# Substitutions in a minibinder against a phenylacetic acid degradation protein

The starting design is a 73-residue minibinder that lays two helices across the strands and one loop of its target, a phenylacetic acid degradation protein from Pseudomonadota.

Target sequence: MPVATALDALPRPPCAELLGWHVLDADIEKGWIRIGFEGRPEFLNPSGYVQGGLLAAMLDDAMGPAVFAMTEGRMYTVTMDMNVSYLAPAKPGPLFGEGRVVQLGRSVGFLEATLTDADGVLLARATSTARLVASEKAVTSLAARSA

Starting design: SMTKEEKIEQALGQMERALAKLEALNQEDKEAVAKAKGLTKEDEAQLDKELEEDKAYVREYFTREIAKIKAEN

The predicted pose of the binder on its target:
Amino acid sequence: MPVATALDALPRPPCAELLGWHVLDADIEKGWIRIGFEGRPEFLNPSGYVQGGLLAAMLDDAMGPAVFAMTEGRMYTVTMDMNVSYLAPAKPGPLFGEGRVVQLGRSVGFLEATLTDADGVLLARATSTARLVASEKAVTSLAARSA
Amino acid sequence: SMTKEEKIEQALGQMERALAKLEALNQEDKEAVAKAKGLTKEDEAQLDKELEEDKAYVREYFTREIAKIKAEN
């Protein structure tokens, strides 16, 4: 039973459906979140492992939600830079992301994430810098829609 | 695993890319304001002030990260 967060009120975006994204746990005070993902057969490279670009998408989708939950829905992120280290091959099946807010300024945030498999093997990790955007501005602003 | 030098190069690269993105976003913000209502000299000065504050914050963060890397045993 996942912990209630501000993410519960959002319609699921199409990318969440594709990645099998779902919240497993969160600690709002610490800016930490745990996200489940699906390593789908459609994501496999010729060697039978989940393609690294899809793992990067999962890592990014663990970090952004950590900010949204921590700020109680007031801020979301636009990734400015992300660095990914791939540490072990990812078999198809359930994958687990943990996102954490390292430091949150007024308009810039620093984030990190890990991705593990069902056996707890560390598959990849990431750090990112992100622009922080007020949620009401992005949802209702015509200028934000044109960007 | 990465050496200290490789970690520092990675951190410097992350900083440079973030600073460049902030500059690009500042330009986009100016264009959006110009299109919406016209860009006054005061609007431009405010956006540039925010840019410099954001850049300083990014530089300070990565300066501390690099110091941590240099201090690793």
């Amino acid at each position: 039973m996942p912990v209630a967060t501000a993410l519960d009120a959002l319609p699921r975006p199409p990318c969440a459906e594709l990645l099998g994204w779902h919240v497993l746990d969160a600690d709002i005070e610490k800016g930490w979140i745990r996200i489940g993902f699906e390593g789908r057969p459609e994501f496999l490279n010729p060697s039978g492992y989940v393609q690294g670009g899809l793992l990067a998408a999962m890592l990014d989708d663990a970090m952004g939600p950590a900010v949204f939950a921590m700020t109680e829905g007031r801020m979301y992120t636009v990734t400015m830079d992300m660095n990914v280290s791939y540490l072990a091959p990812a078999k198809p099946g359930p994958l687990f992301g943990e996102g954490r807010v390292v430091q949150l300024g007024r308009s810039v945030g620093f984030l990190e994430a890990t991705l593990t498999d069902a056996d707890g093997v560390l598959l990849a990790r990431a750090t990112s810098t992100a622009r922080l955007v007020a949620s009401e501005k992005a949802v209702t602003s015509l200028a934000a829609r044109s960007a | 695993s990465m050496t200290k030098e490789e970690k520092i190069e990675q951190a410097l690269g992350q900083m440079e890319r973030a600073l460049a993105k902030l500059e690009a976003l500042n330009q986009e913000d100016k264009e959006a304001v110009a299109k919406a209502k016209g860009l006054t000299k005061e609007d431009e000065a405010q956006l540039d002030k925010e840019l410099e504050e954001d850049k300083a914050y990014v530089r300070e963060y990565f300066t501390r990260e690099i110091a941590k890397i240099k201090a690793e045993n």

The binder's first helix runs past target Asn83, Asp81, Met80 and Arg131. Its second covers target Val108 and Phe110, hydrogen-bonds to target Gln103 and forms a salt bridge with target Arg106 in the loop. Residues not marked as the target's belong to the binder.

All structures here, and all verdicts on whether binding rises, falls or holds, are computed rather than measured. Each round modifies the running best, initially the starting design.

## Round 1: glutamine 14 to histidine, leucine 22 to tryptophan, tyrosine 61 to valine

Does binding get worse or better with these substitutions?

Prediction: Far worse, most likely. Gln14 hydrogen-bonds to target Thr127, Leu22 rests on target Met80, and Tyr61 lies against target Gln103 and Phe110. The variant has no reliable pose. Tryptophan may crowd its site and valine may leave a gap, but the effects cannot be separated.

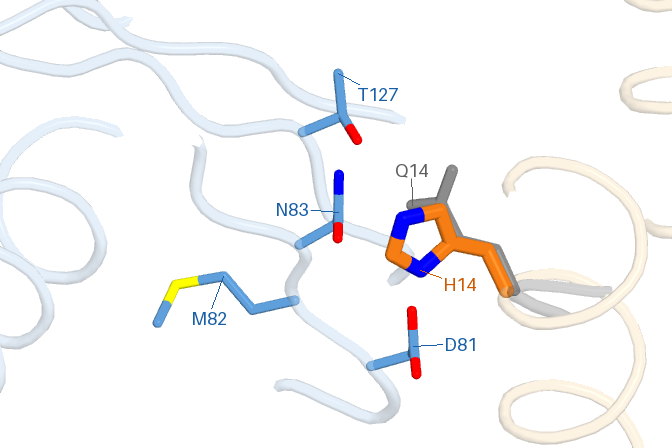
Glutamine 14 to histidine, overlaid on the earlier pose, with the old side chain gray, the new one orange, and target Asp81, Met82, Asn83 and Thr127 blue. Here and below, any dashes link polar atoms that lie close in one sampled model; the text follows the consensus of the predictions, so the two can differ.

## Round 2: glutamine 14 to histidine, tyrosine 61 to phenylalanine, phenylalanine 62 to leucine

After these substitutions, how well does the design bind?

Prediction: Probably far less well. Besides altering positions 14 and 61, this removes the Phe62 ring from target Phe110 and Thr129. Leucine may fill that space poorly, though without a dependable pose no single cause stands out.

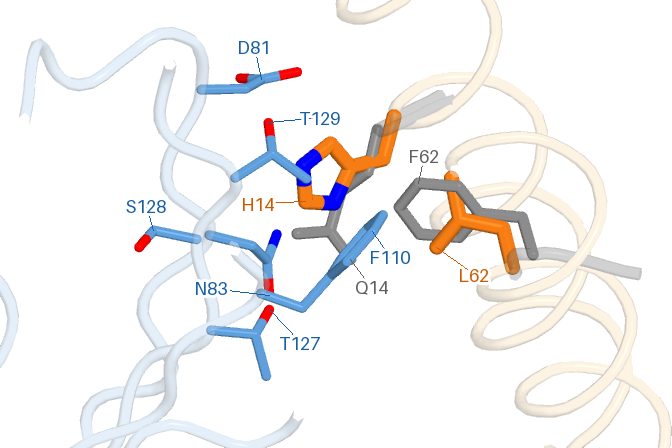
Glutamine 14 to histidine and phenylalanine 62 to leucine, with target Asn83, Phe110, Thr127 and Thr129.

## Round 3: tyrosine 61 to leucine

Does binding survive this substitution intact?

Prediction: No, it is expected to weaken greatly. The binder can no longer be placed with confidence. Leucine is hydrophobic but shorter and branched, which suggests that target Gln103 and Phe110 suit the reach and flat face of a ring here.

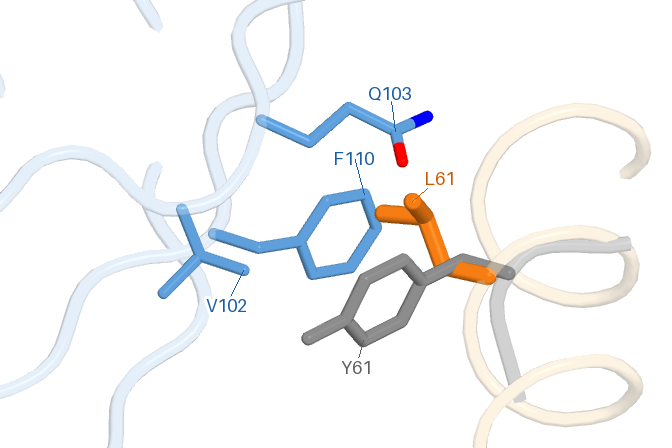
Tyrosine 61 to leucine, overlaid on the earlier pose, with target Val102, Gln103 and Phe110.

## Round 4: alanine 18 to leucine

Is binding worse or better with leucine here?

Prediction: Much worse, most likely. Ala18 sits against target Thr129 with only a methyl group for a side chain. The variant finds no convincing pose, perhaps because leucine's bulk holds the helix off the strands.

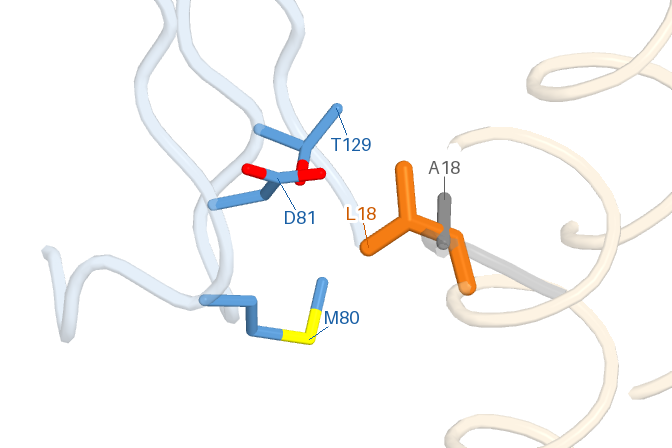
Alanine 18 to leucine, with target Met80, Asp81 and Thr129.

## Round 5: arginine 17 to phenylalanine, tyrosine 61 to glycine, phenylalanine 62 to glutamine

How well does the binder hold on after these substitutions?

Prediction: Probably far less well. Phenylalanine cannot replace Arg17's salt bridge to target Asp81, two rings leave target Phe110, and glycine tends to destabilize helices. Any of these could explain why no trustworthy pose emerges.

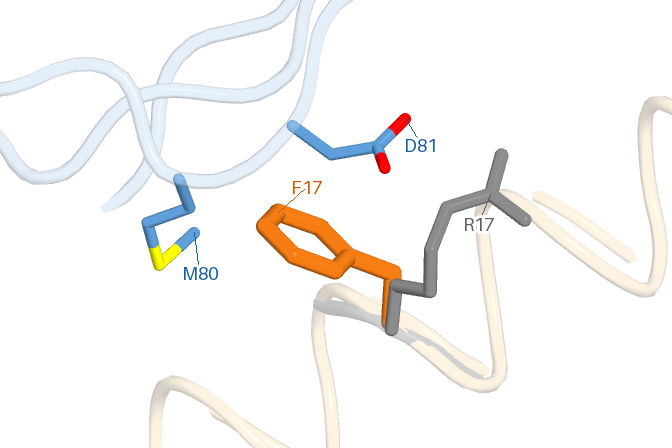
Arginine 17 to phenylalanine, overlaid on the earlier pose, with target Met80 and Asp81.

## Round 6: glutamine 14 to glutamate

Does binding come through this substitution intact?

Prediction: Yes, it is computed to stay about the same. Glutamate, similar in shape to glutamine, keeps the hydrogen bond to target Thr127, although both it and Gln10 lose their packing against target Asn83. The substitution is not kept.

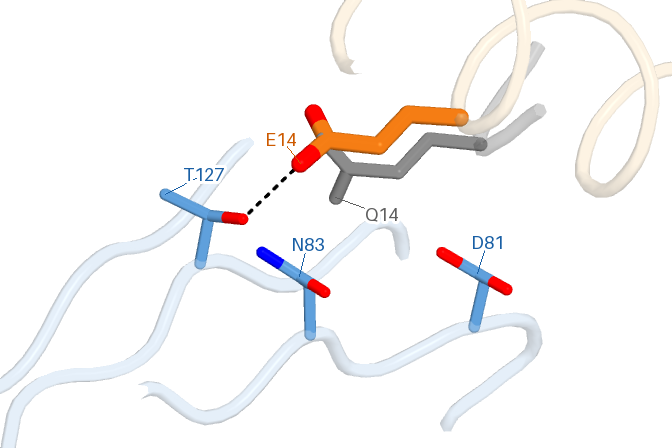
Glutamine 14 to glutamate, with target Asp81, Asn83 and Thr127.

## Round 7: lysine 21 to phenylalanine

Does this variant bind worse or better?

Prediction: Far worse, most likely. Lys21 lies against target Met80, and replacing it leaves no credible pose. Rings often pair well with methionine, but this spot may need lysine's flexibility or its charged tip.

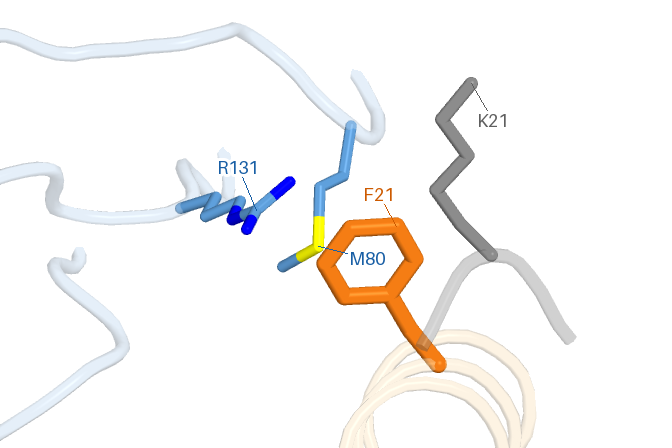
Lysine 21 to phenylalanine, with target Met80 and Arg131.

## Round 8: glutamine 14 to arginine, alanine 56 to lysine, tyrosine 61 to phenylalanine

With these substitutions in place, how well does the design bind?

Prediction: Probably less well. Arg14 preserves glutamine's contacts, and position 56 makes no lasting contact before or after. Phe61 keeps target Phe110 but loses target Gln103, while Gln10 lets go of target Asn83. Either loss could contribute.

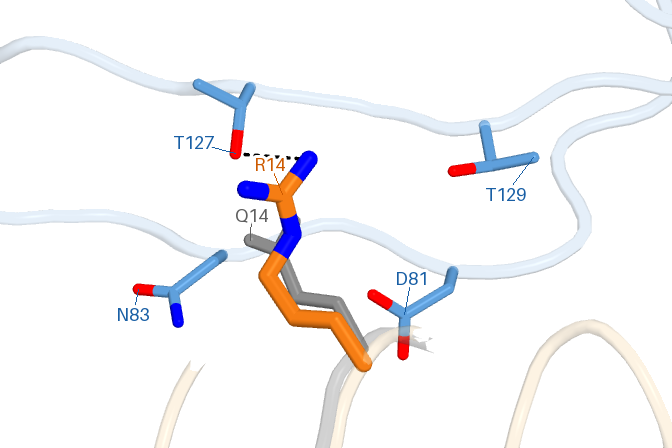
Glutamine 14 to arginine, with target Asp81, Asn83, Thr127 and Thr129.

## Round 9: alanine 32 to glutamine

Is binding preserved with glutamine here?

Prediction: Yes, it is expected to hold about level. Neither side chain steadily touches the target. Elsewhere, Glu50 meets target Arg106 and Phe62 slips off target Phe110. The starting design remains the running best.

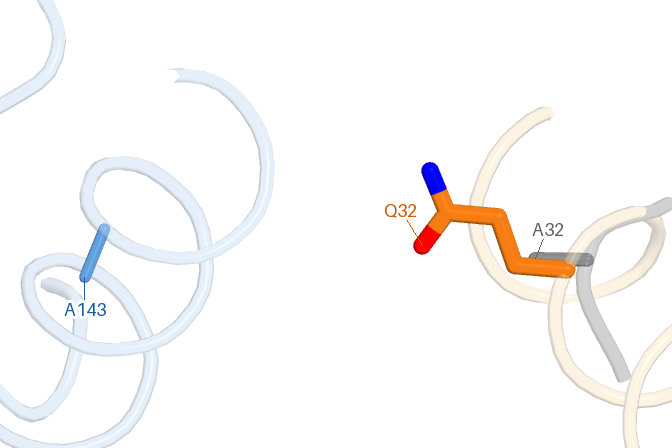
Alanine 32 to glutamine, with target Ala143.

## Round 10: tyrosine 57 to leucine

Does binding get worse or better with this substitution?

Prediction: Better, most likely. Tyr57 hydrogen-bonds to target Gln103 and the backbone of target Gly105, and leans on target Phe110. Leucine only grazes these residues. However, Glu50 gains a salt bridge to target Arg106, and Gln14 takes over from Gln10 in hydrogen-bonding to target Asn83. The smaller side chain may let the helix settle more favorably beside the loop. This variant becomes the running best.

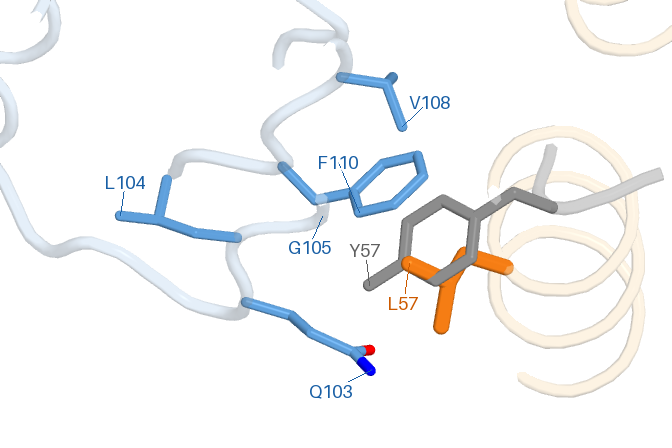
Tyrosine 57 to leucine, with target Gln103, Gly105, Val108 and Phe110.

## Round 11: tyrosine 61 to phenylalanine

How well does the binder bind without this hydroxyl group?

Prediction: Probably less well. The ring stays on target Phe110 and adds target Val102, but the pose shifts. Despite new polar contacts on the first helix, Glu50 loses its salt bridge and Asp54 loses hydrogen bonds to the backbone of target Arg106 and Ser107. A looser fit at the loop may be the cost, and Tyr61 stays.

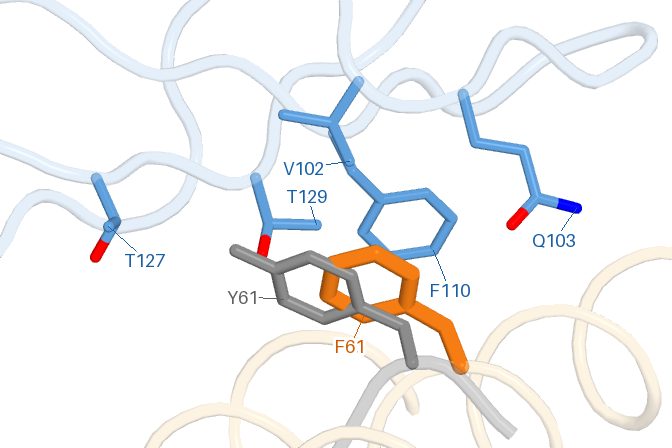
Tyrosine 61 to phenylalanine, with target Val102, Gln103 and Phe110.

## Round 12: glutamate 50 to arginine

Does binding survive this charge reversal intact?

Prediction: Yes, it is modelled as about unchanged. Arg50 still lies against target Arg106 but cannot form glutamate's salt bridge. That bridge therefore seems dispensable, and unlikely to explain round 10 alone. The substitution is not carried forward.

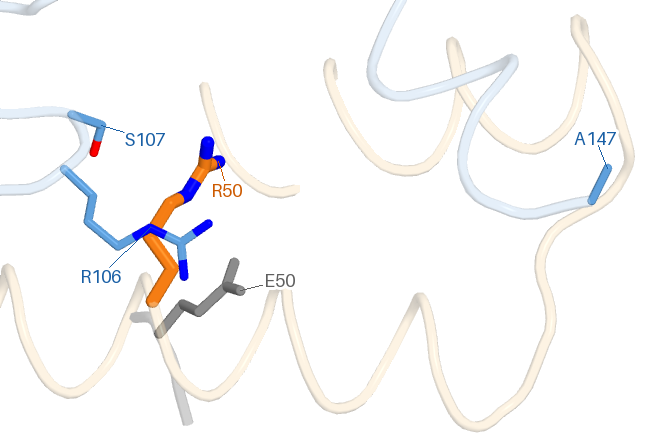
Glutamate 50 to arginine, with target Arg106, Ser107 and Ala147.

## Round 13: leucine 25 to tyrosine, glutamate 50 to aspartate, glutamate 53 to aspartate

Is binding worse or better with these three together?

Prediction: Better, most likely. Tyr25 keeps leucine's contact with target Arg131, and its larger side chain also reaches target Met80. Asp50 retains the salt bridge to target Arg106, while position 53 has no stable contact either way. Elsewhere, Glu28 pairs with target Arg131, and Leu57 settles against target Gln103 and Phe110. The added packing plausibly helps, though no substitution can be credited alone. All three join the running best.

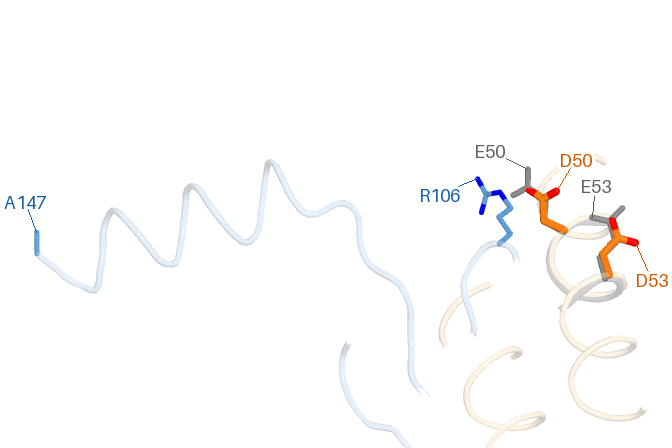
Glutamate 50 to aspartate and glutamate 53 to aspartate, with target Arg106 and Ala147.

## Round 14: alanine 24 to glutamate

After this substitution, how well does the design bind?

Prediction: Probably better than before. Neither side chain engages the target consistently, and Leu57 loses its packing against target Gln103 and Phe110, so the contacts do not explain the gain. Glu24 is carried forward.

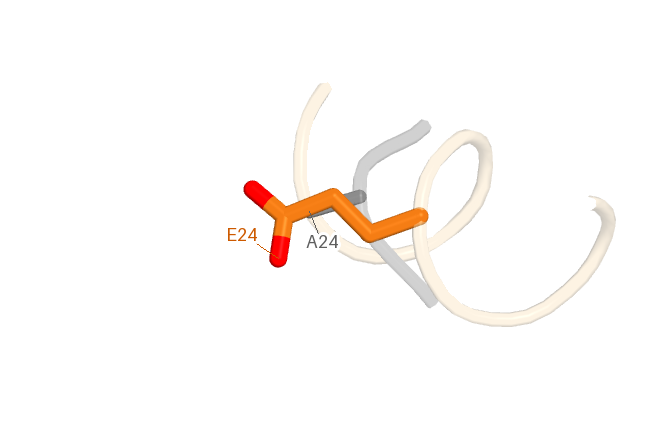
Alanine 24 to glutamate, with no target residue near enough to draw.

## Round 15: tyrosine 61 to phenylalanine

Does binding survive this substitution in the current running best?

Prediction: No, it is expected to weaken. Phe61 again touches target Val102 as well as target Phe110. Asp53 and Asp54 gain salt bridges to target Arg106, but Asp54 loses its hydrogen bond to that residue's backbone, as in round 11. Gln14's packing against target Asp81 and Glu28's salt bridge also go. The hydroxyl has no evident hydrogen-bond partner on the target, so its benefit may be indirect. Tyr61 is retained.

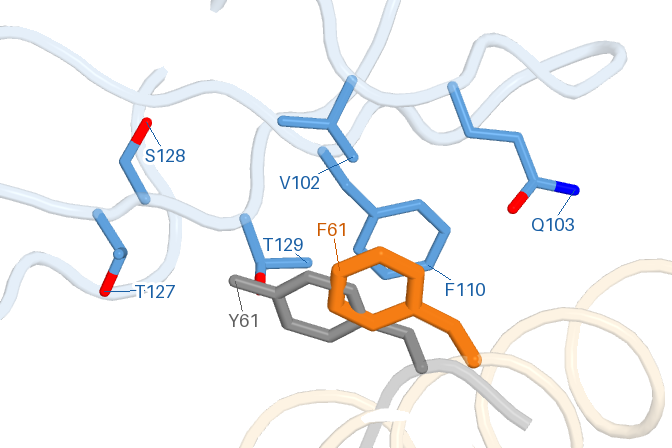
Tyrosine 61 to phenylalanine, with target Val102, Gln103, Phe110 and Thr127.

## Round 16: alanine 18 to serine

Does binding get worse or better with serine here?

Prediction: Better, most likely. In the running best, Ala18 only brushes target Met80 and Thr129. Serine fits against that threonine and hydrogen-bonds to it. The pose shifts, and Gln14 trades its hydrogen bond to target Asn83 for bonds to target Asp81 and the backbone of target Thr127. Glu28's salt bridge and Asp54's bond to the backbone of target Arg106 are lost. Unlike leucine, serine seems small enough for the site, and it offers the threonine a polar partner. It is kept.

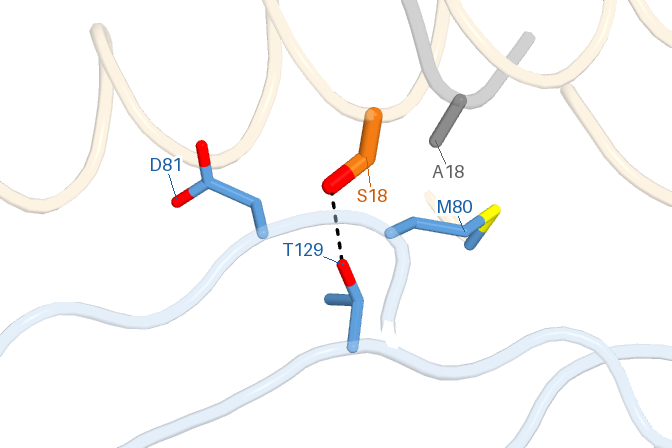
Alanine 18 to serine, with target Met80, Asp81 and Thr129.

## The overall best design

The round 16 variant is the overall best, predicted to bind far better than the starting design. It carries Ser18, Glu24, Tyr25, Asp50, Asp53 and Leu57.

Final sequence: SMTKEEKIEQALGQMERSLAKLEEYNQEDKEAVAKAKGLTKEDEAQLDKDLEDDKALVREYFTREIAKIKAEN

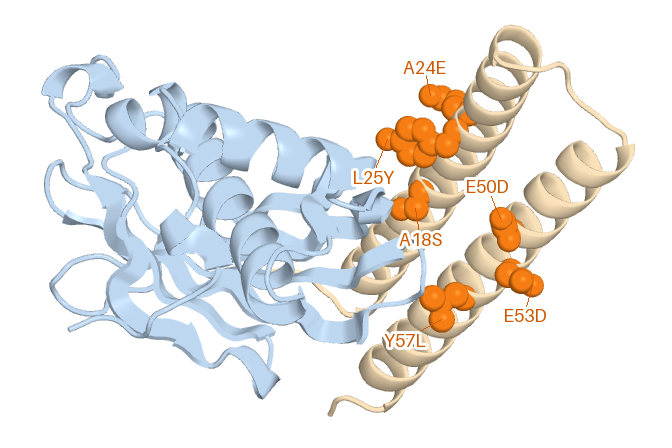
The final complex, with the target pale blue, the binder pale orange and side chains that differ from the start as orange spheres.

## What this target wants from a binder

On the first helix, the predictions favor a small residue at 18, with serine the best tried, facing target Thr129. They also favor a hydrogen-bonding side chain at 14 for target Thr127. In the best model, Lys21, Leu22 and Tyr25 gather around target Met80, while Arg17 and Asp29 complement the charges of target Asp81 and Arg131.

On the second helix, they favor tyrosine at 61 and leucine over tyrosine at 57. These join Val58 on target Phe110, with Phe62 on target Thr129 and Arg64 bonded to target Gln103. Aspartates at 50, 53 and 54 pair with target Arg106, although the charge at 50 appears optional. Glutamate at 24 is favored without steady contact.

The predictions argue against bulky leucine at 18, phenylalanine at 21, and replacing Tyr61, even with a ring that lacks only its hydroxyl.